The target was a fimbrial protein from Achromobacter arsenitoxydans: MLALLAGAALPIHAQTVTQGKVTFNGELIADTCAVMTESQDQVVPLPTVSVQSLDSAGDTAGSTPFQIKVDNCPATVNQVAAHFEMTNMEPAYQTLKNLATASAATNVSVQLIEADGTPIPLGSRGALYAVTGTGAARGAVMTYGGQYYALGATTPGVVTTYTQFTLAYP

The starting design was an 83-residue helical minibinder: MSIKQMRNKLSFKMSVVVLEHIDDPEERKELTERIRARVDQLNDEEILDELLEMVGELAEAAELSDEEAAELLRELLEIVEQQ

Backbone model:
Amino acid sequence: MLALLAGAALPIHAQTVTQGKVTFNGELIADTCAVMTESQDQVVPLPTVSVQSLDSAGDTAGSTPFQIKVDNCPATVNQVAAHFEMTNMEPAYQTLKNLATASAATNVSVQLIEADGTPIPLGSRGALYAVTGTGAARGAVMTYGGQYYALGATTPGVVTTYTQFTLAYP
Amino acid sequence: MSIKQMRNKLSFKMSVVVLEHIDDPEERKELTERIRARVDQLNDEEILDELLEMVGELAEAAELSDEEAAELLRELLEIVEQQ
């Protein structure tokens, strides 16, 4: 059946662009550095501090360095960092929530920092470290830190938390 | 920055040096605790003399070169100047 639409001219007008494309290009590598045993599940004791050191939002105290050590880095890997996952994120400051359940301090979180004291938001990569050495010893020692970070006036109690990380490359 | 924030930054910088240069965990802990205690007592009056003494003690314990000790002192003084 042929429908003849003679005499009906529809106006043609330019379309508003309502769609787009985002292309992701990347590479998966076959090998990575290995996280050394001492860095796989470490405990970093923070010092005991007075709530008076943490009495306003943004106050920090008790800064404590820790290291993540890797070895068996491939010859093609020359830099490595830790990428700190969003697990346990306190969303106001991208710090770590206090997970203590008994006698918990309130209005306190734990902030990750670089070796120079610069904050590391959860979900971000820390500073890159050079990979050195050869063979199985080819690796890096990455220095980061943690500190108390006040969300407001803190109350006394226990602070317990953890962060998870993966290895990241340039 | 407040004196509390300055003290936190000073102790952190020296604690990083302890962690990077001293392998024995018990020596690290003892030295870090002494550094924190001494930093918590800092005030404006003798801060330079106190930092020089702490850097000297840390340089001996961590076997820092003269260049490394000088760099540490420079970094600590920059933190003080930001107060």

The site lay mostly on strands and loops of the target, along Gly58 to Gln67 and the neighboring stretches Ile113 to Thr118 and Thr143 to Gln147, with Pro47 and Gln52 to Asp55 nearby. The binder laid its first helix across this surface, and its second helix contributed Arg36. All the structures and outcomes here were model predictions, not experimental results. Each trial altered the best design so far, called the parent, and was compared with it.

The first trial changed phenylalanine 12 to histidine. In the binder's first helix, Phe12 sat among the target's Ser63, Thr64, Pro65, Ile113, Ala115, Gly117 and Gly145. The substitution was predicted to be unfavorable for binding and was dropped. Histidine hydrogen-bonded to Ser63 and the backbone of Glu114 and Ala115, but lost the packing against Thr64, Pro65 and the glycines. The polar bonds probably could not repay that loss.

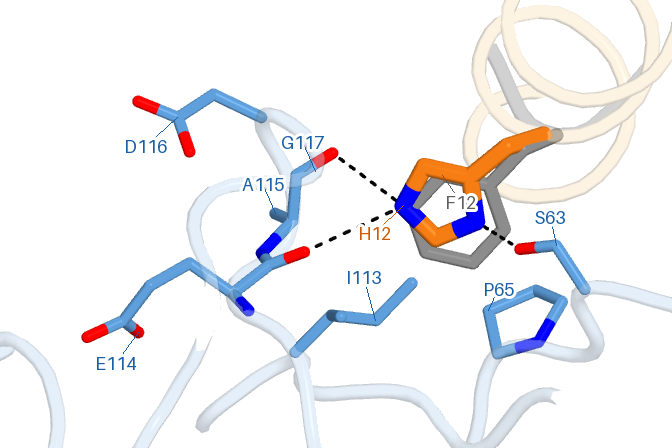
Phenylalanine 12 to histidine near Ser63, Pro65, Ile113 and Ala115, with the old side chain gray, the new one orange and the target's residues blue. Only one of the repeated predictions is pictured each time, with dashes for its possible hydrogen bonds; the text counts only contacts that most of the models share.

Trial 2 took arginine 36 to phenylalanine. The arginine lay against the target's Pro47 and hydrogen-bonded to Thr64 and the Ser63 backbone. The substitution sharply reduced predicted affinity and was discarded. Phenylalanine found no lasting contact, presumably because this spot called for a long, flexible hydrogen-bond donor.

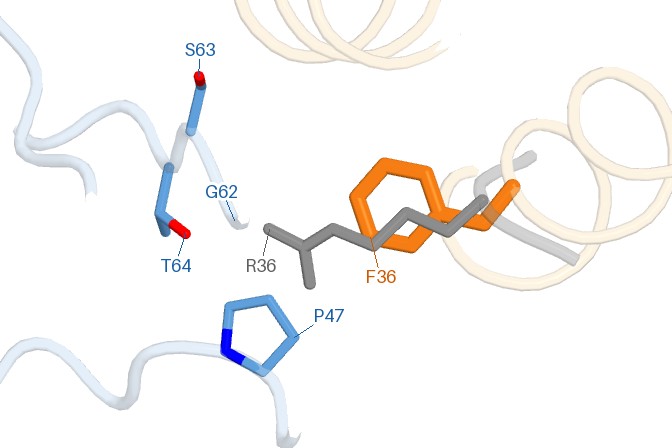
Arginine 36 to phenylalanine, with the target's Pro47, Ser63 and Thr64.

Trial 3 combined aspartate 23 to glutamate, glutamate 30 to serine, glutamine 41 to arginine and glutamate 46 to aspartate. These binder residues, in loops and the second helix, had no steady hold on the target. Predicted affinity stayed about the same, and the parent was retained. The replacements made no stable contacts either, which likely explained the indifference.

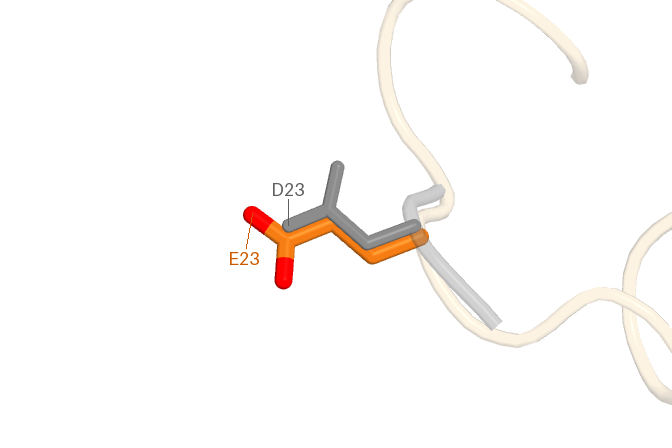
Aspartate 23 to glutamate, with no target residue close enough to draw.

Trial 4 changed lysine 4 to glutamate, glutamine 5 to leucine, asparagine 8 to glutamine and valine 16 to glutamine, all in the first helix. Lys4 paired with the target's Asp55 and bonded to the Gln52 backbone, Gln5 grazed Thr60, and Val16 rested on Pro65. Asn8 hydrogen-bonded to Thr60, Ser63, Gln147 and the backbone of Gly62 and Ser63. The model estimated that the set greatly diminished binding, so it was rejected. Glu4 and Leu5 were disengaged and Gln8 kept only part of the network, although Gln16 reached Thr143 and Ala115. Charge reversal near Asp55 and the thinner network were both plausible causes.

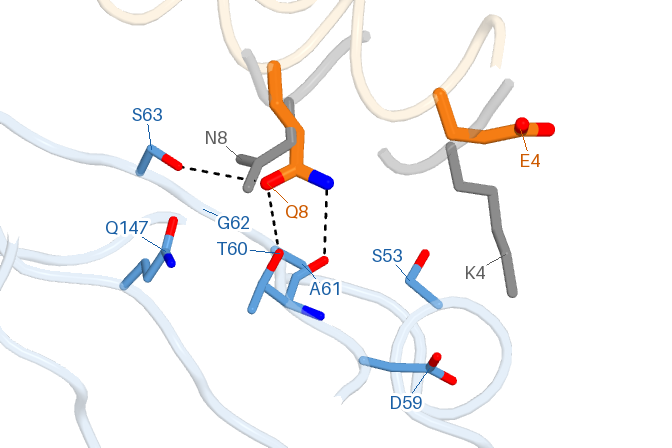
Asparagine 8 to glutamine and lysine 4 to glutamate, with the target's Asp59, Thr60, Ser63 and Gln147.

Trial 5 took serine 15 to glutamine, midway along the first helix, where the serine touched the target's Pro65. Computationally, this binder bound more favorably than the parent and replaced it. Glutamine kept the proline contact and added a hydrogen bond to the Ser63 backbone, probably because its amide could reach where the short hydroxyl could not. The gain came even though the binder's Lys4 lost its salt bridge to Asp55 and Asn8 lost its bond to Thr60.

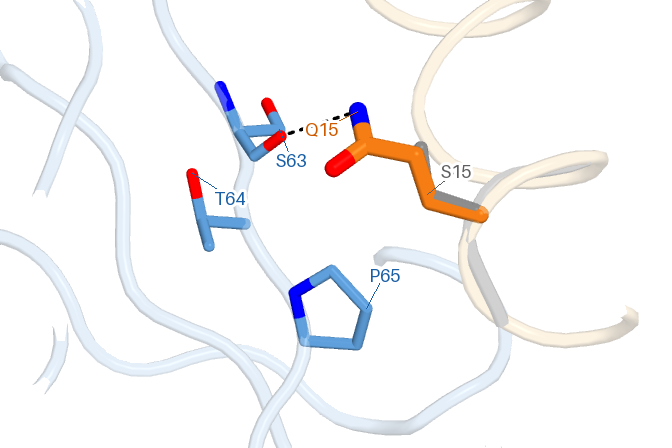
Serine 15 to glutamine, with the target's Ser63, Thr64 and Pro65.

Trial 6 combined glutamine 5 to asparagine, lysine 9 to arginine, lysine 13 to valine and aspartate 49 to serine. Gln5 only brushed the target's Gly58 and Thr60, while the two lysines and Asp49, in the binder's third helix, made no steady contact. Predicted association was strongly favored over the parent's, and this design became the new parent.

Asn5 lay against the target's Asp59 and Thr60, hydrogen-bonding to Thr60 and the backbone of Gly58 and Thr60. Arg9 bonded to the Asp116 backbone and leaned on Gly117, Val13 met Asp116, and Ser49 stayed clear. The binder's Lys4 and Asn8 also recovered their links to Asp55 and Thr60. The helix now gripped both the strand and the adjacent loop, a likely source of the gain, though no single substitution could be credited.

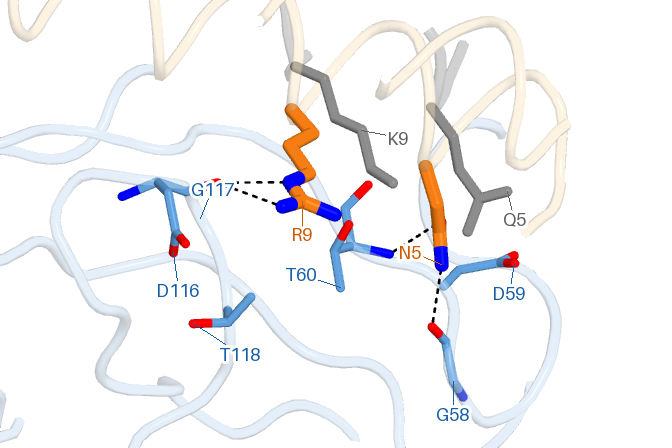
Glutamine 5 to asparagine and lysine 9 to arginine, with the target's Gly58 to Thr60 and Asp116 to Thr118.

Trial 7 changed asparagine 8 to glutamate, at the center of the hydrogen bonds to the target's Thr60, Gly62, Ser63 and Gln147. This was predicted to be highly unfavorable for binding and was not kept. Glutamate held Ala61 and the backbone of Gly62 and Ser63 but lost the side-chain partners, and the binder's Lys4 lost its salt bridges to Asp55 and Asp59. A longer side chain that only accepts hydrogen bonds seemed a poor stand-in for a compact amide that also donates them.

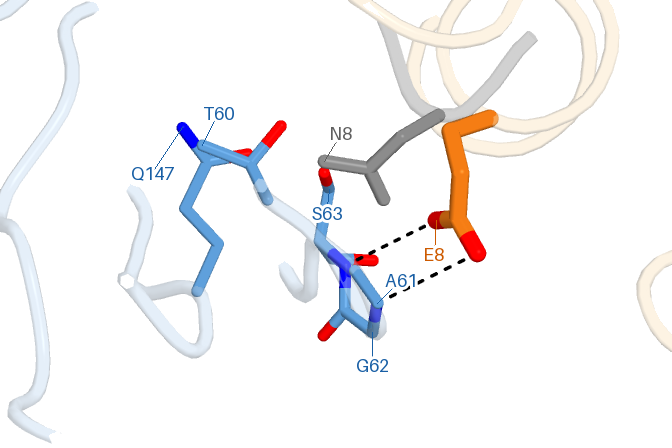
Asparagine 8 to glutamate, with the target's Thr60 to Ser63 and Gln147.

Trial 8 changed lysine 4 to phenylalanine, asparagine 5 to glutamate, phenylalanine 12 to tyrosine and glutamate 20 to glutamine. Lys4 had paired with the target's Asp55 and Asp59, Asn5 had held Gly58 to Thr60, Phe12 had filled the patch between Pro65 and Ile113, and Glu20 had bonded to Thr143. The substitutions greatly reduced predicted affinity and were dropped. Tyr12 and Gln20 preserved the old contacts, but Phe4 merely skimmed Ser53 and Glu5 put a negative charge beside Asp59. Suspicion therefore fell on the start of the helix, which faced an acidic surface.

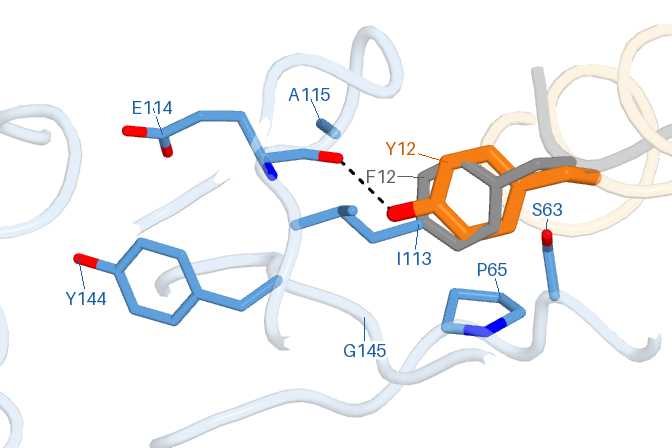
Phenylalanine 12 to tyrosine, with the target's Pro65, Ile113, Glu114 and Gly145.

Trial 9 repeated lysine 4 to phenylalanine, phenylalanine 12 to tyrosine and glutamate 20 to glutamine, now with lysine in place of arginine 9, which had held the target's Asp116 and Gly117. Predicted affinity went down, and the parent stood. Phe4 touched Ser53 but offered no salt bridge, Lys9 let go of the loop, and Asn5 lost its backbone bonds. The fall was smaller than in trial 8, which suggested that glutamate at 5 cost more than lysine at 9 in this setting.

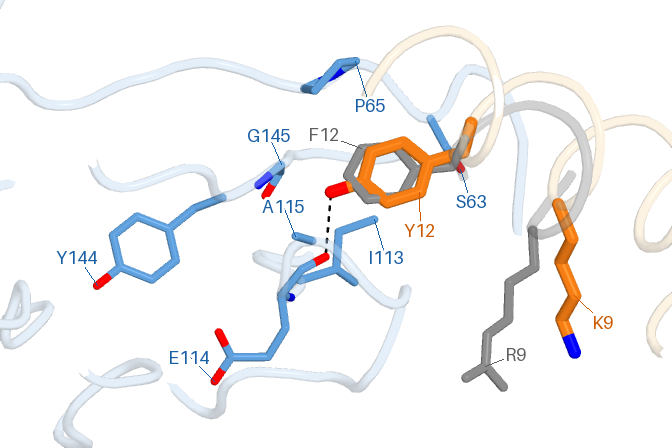
Phenylalanine 12 to tyrosine and arginine 9 to lysine, with the target's Pro65, Ile113, Glu114 and Gly145.

Trial 10 combined lysine 4 to isoleucine, arginine 9 to proline, leucine 19 to histidine and arginine 36 to isoleucine. The basic residues had engaged the target's Asp55 and Asp59, the Asp116 loop, and Pro47 and Thr64, respectively, while Leu19 covered Pro65, Phe66 and Gln67. The model estimated a large loss of binding, and the set was discarded. Ile4 and Pro9 lost contact, His19 left Phe66, and Ile36 kept Pro47 but not Thr64. Several polar anchors vanished together, and proline may also have disturbed the helix.

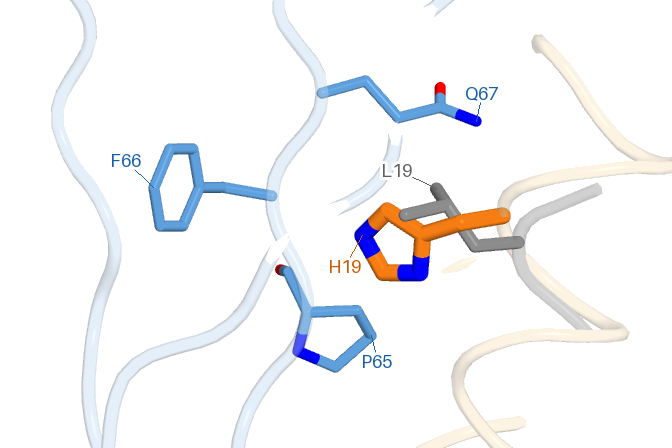
Leucine 19 to histidine, with the target's Pro65, Phe66 and Gln67.

Trial 11 took leucine 19 to methionine, late in the first helix, where leucine lay across the target's Pro65 to Gln67. Computationally, the variant bound comparably to the parent, so leucine stayed. Methionine covered the same residues, as one might expect of a similarly sized nonpolar side chain.

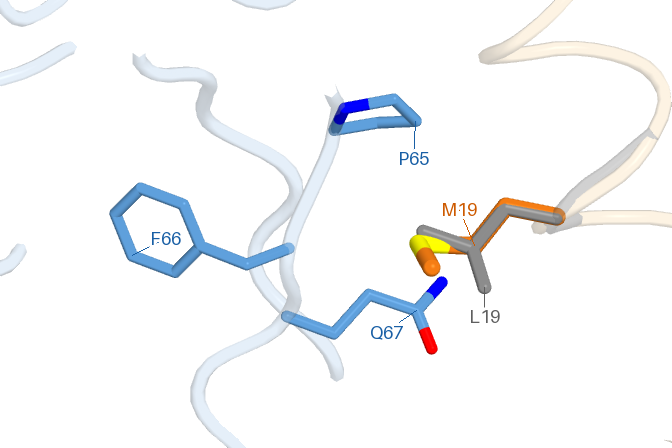
Leucine 19 to methionine, with the target's Pro65, Phe66 and Gln67.

Trial 12 changed phenylalanine 12 to tryptophan, in the patch lined by the target's Pro65, Ile113, Gly117 and Gly145. Predicted association was strongly disfavored relative to the parent, which was kept. Tryptophan retained most of the packing, reached Tyr144 and bonded to the Ala115 backbone, but lost Gly117. The binder's Asn5 also loosened from Thr60, and Arg9 from Gly117, so the larger ring may have shifted the helix at its neighbors' expense.

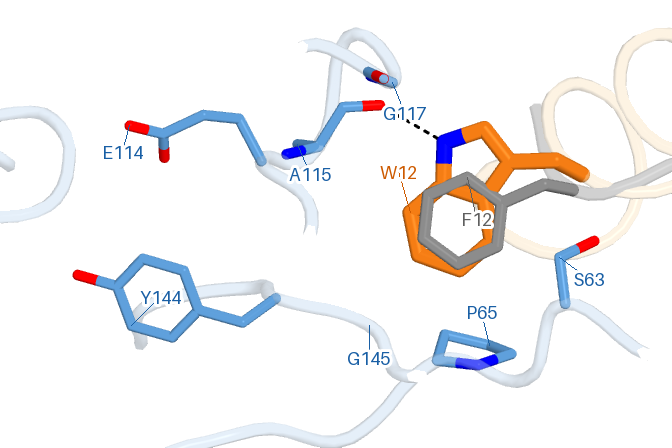
Phenylalanine 12 to tryptophan, with the target's Pro65, Ala115, Gly117 and Tyr144.

Trial 13 combined phenylalanine 12 to tyrosine, valine 16 to alanine, leucine 19 to valine and glutamate 20 to arginine. Beyond the Phe12 patch, Val16 touched the target's Pro65, Ala115 and Thr143, Leu19 covered Pro65 to Gln67, and Glu20 bonded to Thr143. The set was predicted to be very unfavorable for binding and was rejected. Tyr12 added bonds to the backbone of Glu114, Tyr144 and Gly145, but Ala16 and Arg20 made only glancing contact and Val19 missed Phe66. Thinner packing along this end of the helix probably contributed.

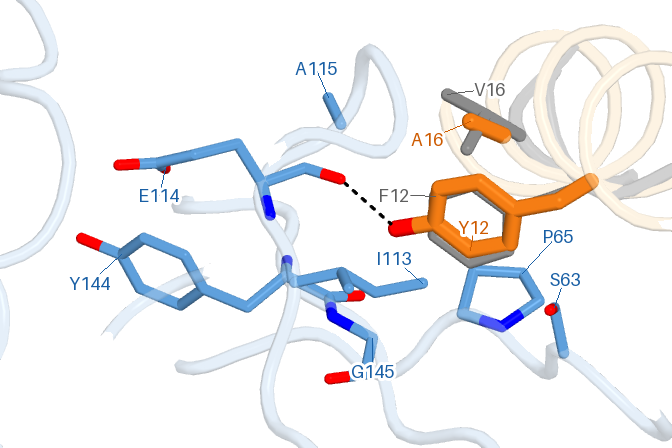
Phenylalanine 12 to tyrosine and valine 16 to alanine, with the target's Pro65, Ile113, Ala115 and Tyr144.

Trial 14 took glutamine 15 to histidine. The glutamine bonded to the target's Ser63 backbone and rested against Pro65. The substitution reduced predicted affinity and was dropped. Histidine kept only the proline contact, and the binder's Arg36 lost its bond to Thr64. The rigid ring perhaps suited this space less well than a flexible amide.

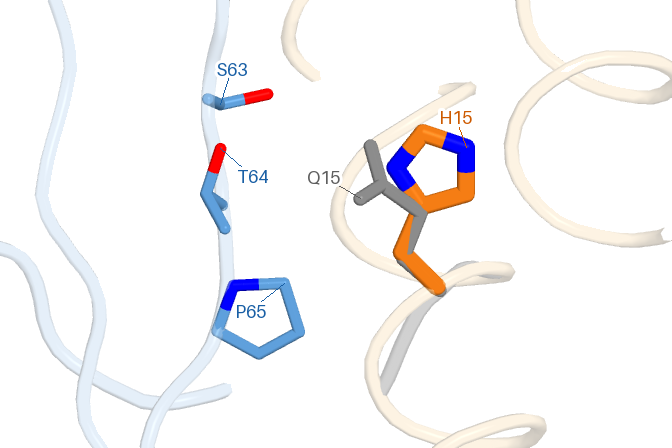
Glutamine 15 to histidine, with the target's Ser63, Thr64 and Pro65.

Trial 15 changed leucine 19 to phenylalanine, again over the target's Pro65, Phe66 and Gln67. Predicted affinity stayed about level, and the parent was unchanged. The ring touched Pro65 and Gln67 but not Phe66, and the residue's backbone bonded to Gln67. The position appeared to accept different large nonpolar shapes without rewarding them.

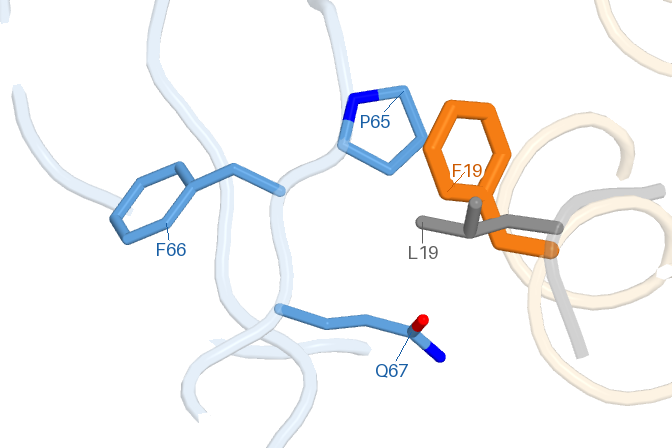
Leucine 19 to phenylalanine, with the target's Pro65, Phe66 and Gln67.

Trial 16 combined serine 2 to alanine, lysine 4 to arginine, phenylalanine 12 to methionine and valine 16 to isoleucine. Ser2, just before the helix, brushed the target's Asp59, Lys4 held Gln52, Ser53, Asp55 and Asp59, and Phe12 and Val16 flanked Pro65 and Ala115. By the model's estimate binding was much diminished, and the set was not kept. Ala2 made no contact, Arg4 kept only Asp59, Met12 missed Gly117 and Gly145, and Asn5 lost its backbone bonds. Ile16 matched valine's contacts, so positions 4 and 12 were the likelier causes.

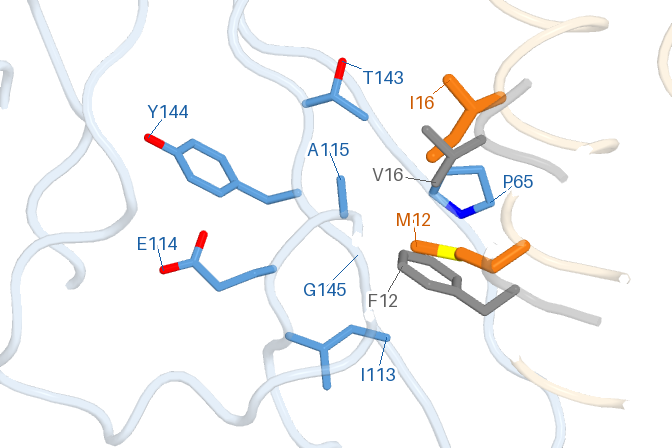
Phenylalanine 12 to methionine and valine 16 to isoleucine, with the target's Pro65, Ile113, Ala115 and Thr143.

Trial 17 changed glutamine 15 to arginine, where the amide met the target's Ser63 backbone and Pro65. Computationally, the variant bound far less favorably than the parent and was discarded. Arginine kept both interactions, so its own contacts did not explain the fall. As with histidine, the binder's Arg36 lost Thr64, and crowding or repulsion between the arginines was one possibility.

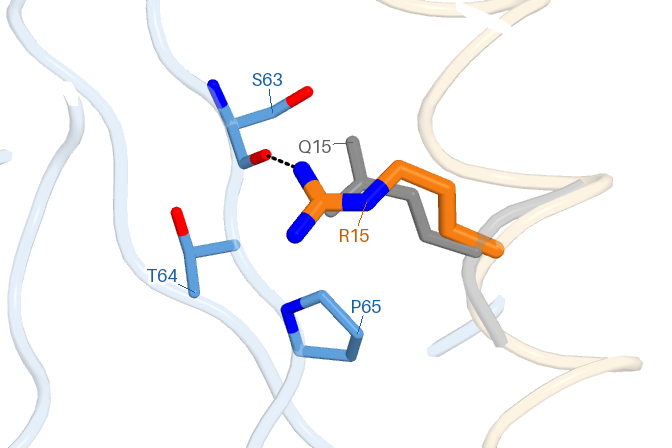
Glutamine 15 to arginine, with the target's Ser63, Thr64 and Pro65.

Trial 18 changed lysine 4 to proline, phenylalanine 12 to leucine, valine 16 to isoleucine and glutamate 75 to aspartate. Lys4 held the target's Asp55 and Asp59, Phe12 and Val16 bore on Pro65 and Ala115, and Glu75, in the binder's fourth helix, grazed Asp116. Predicted association was heavily disfavored, and the parent remained. Pro4 scarcely reached Thr60, Leu12 touched only Pro65, Ile16 kept valine's contacts, and Asp75 had none. The missing salt bridges and the underfilled patch probably both counted.

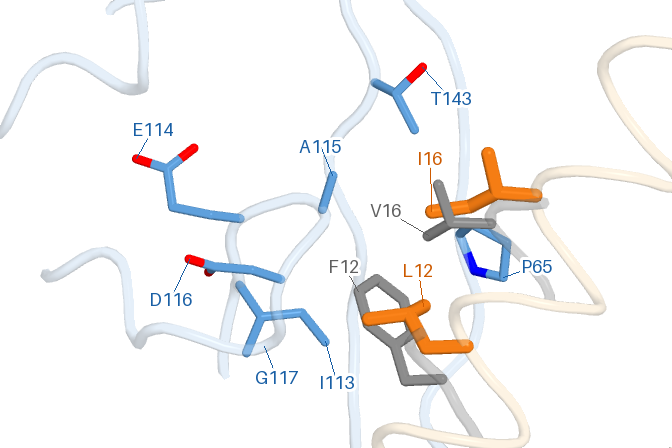
Phenylalanine 12 to leucine and valine 16 to isoleucine, with the target's Pro65, Ile113, Ala115 and Thr143.

The best design overall came from trial 6 and carried Asn5, Arg9, Val13, Gln15 and Ser49. It was predicted to bind far better than the start, with a confidently modelled interface: MSIKNMRNRLSFVMQVVVLEHIDDPEERKELTERIRARVDQLNDEEILSELLEMVGELAEAAELSDEEAAELLRELLEIVEQQ

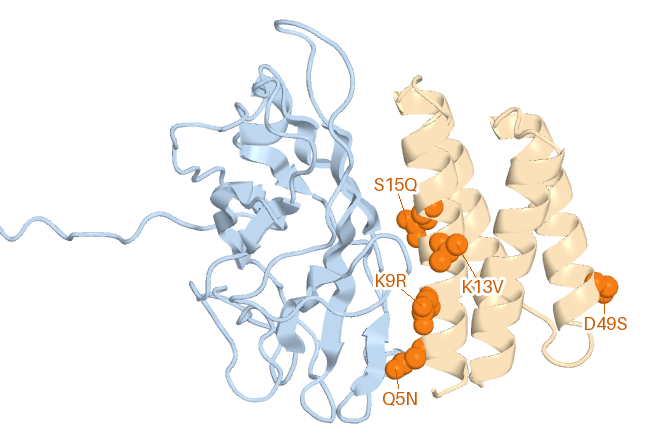
The final complex, with the target pale blue, the binder pale orange and the side chains that differ from the start as orange spheres.

For this target, the predictions favored a helix anchored by phenylalanine at 12, against the target's Pro65 and Ile113, with compact amides bonding to the exposed backbone. Asparagine suited position 8, and glutamine beat serine, histidine and arginine at 15. Arginine at 36 supplied the link to the target's Thr64. Lysine at 4, facing the target's Asp55 and Asp59, was supported only by combined trials, as were Asn5, Arg9 and Val13 beside its Thr60 and Asp116, and Val16 and Glu20 near its Thr143. Position 19 accepted leucine, methionine or phenylalanine about equally.

The predictions argued against glutamate at 8, histidine or tryptophan at 12 and phenylalanine at 36. Less directly, they disfavored acidic residues at 4 and 5, proline in the contact helix, and tyrosine or aliphatic side chains at 12. They favored new hydrogen bonds where the existing packing and the neighboring anchors were largely preserved.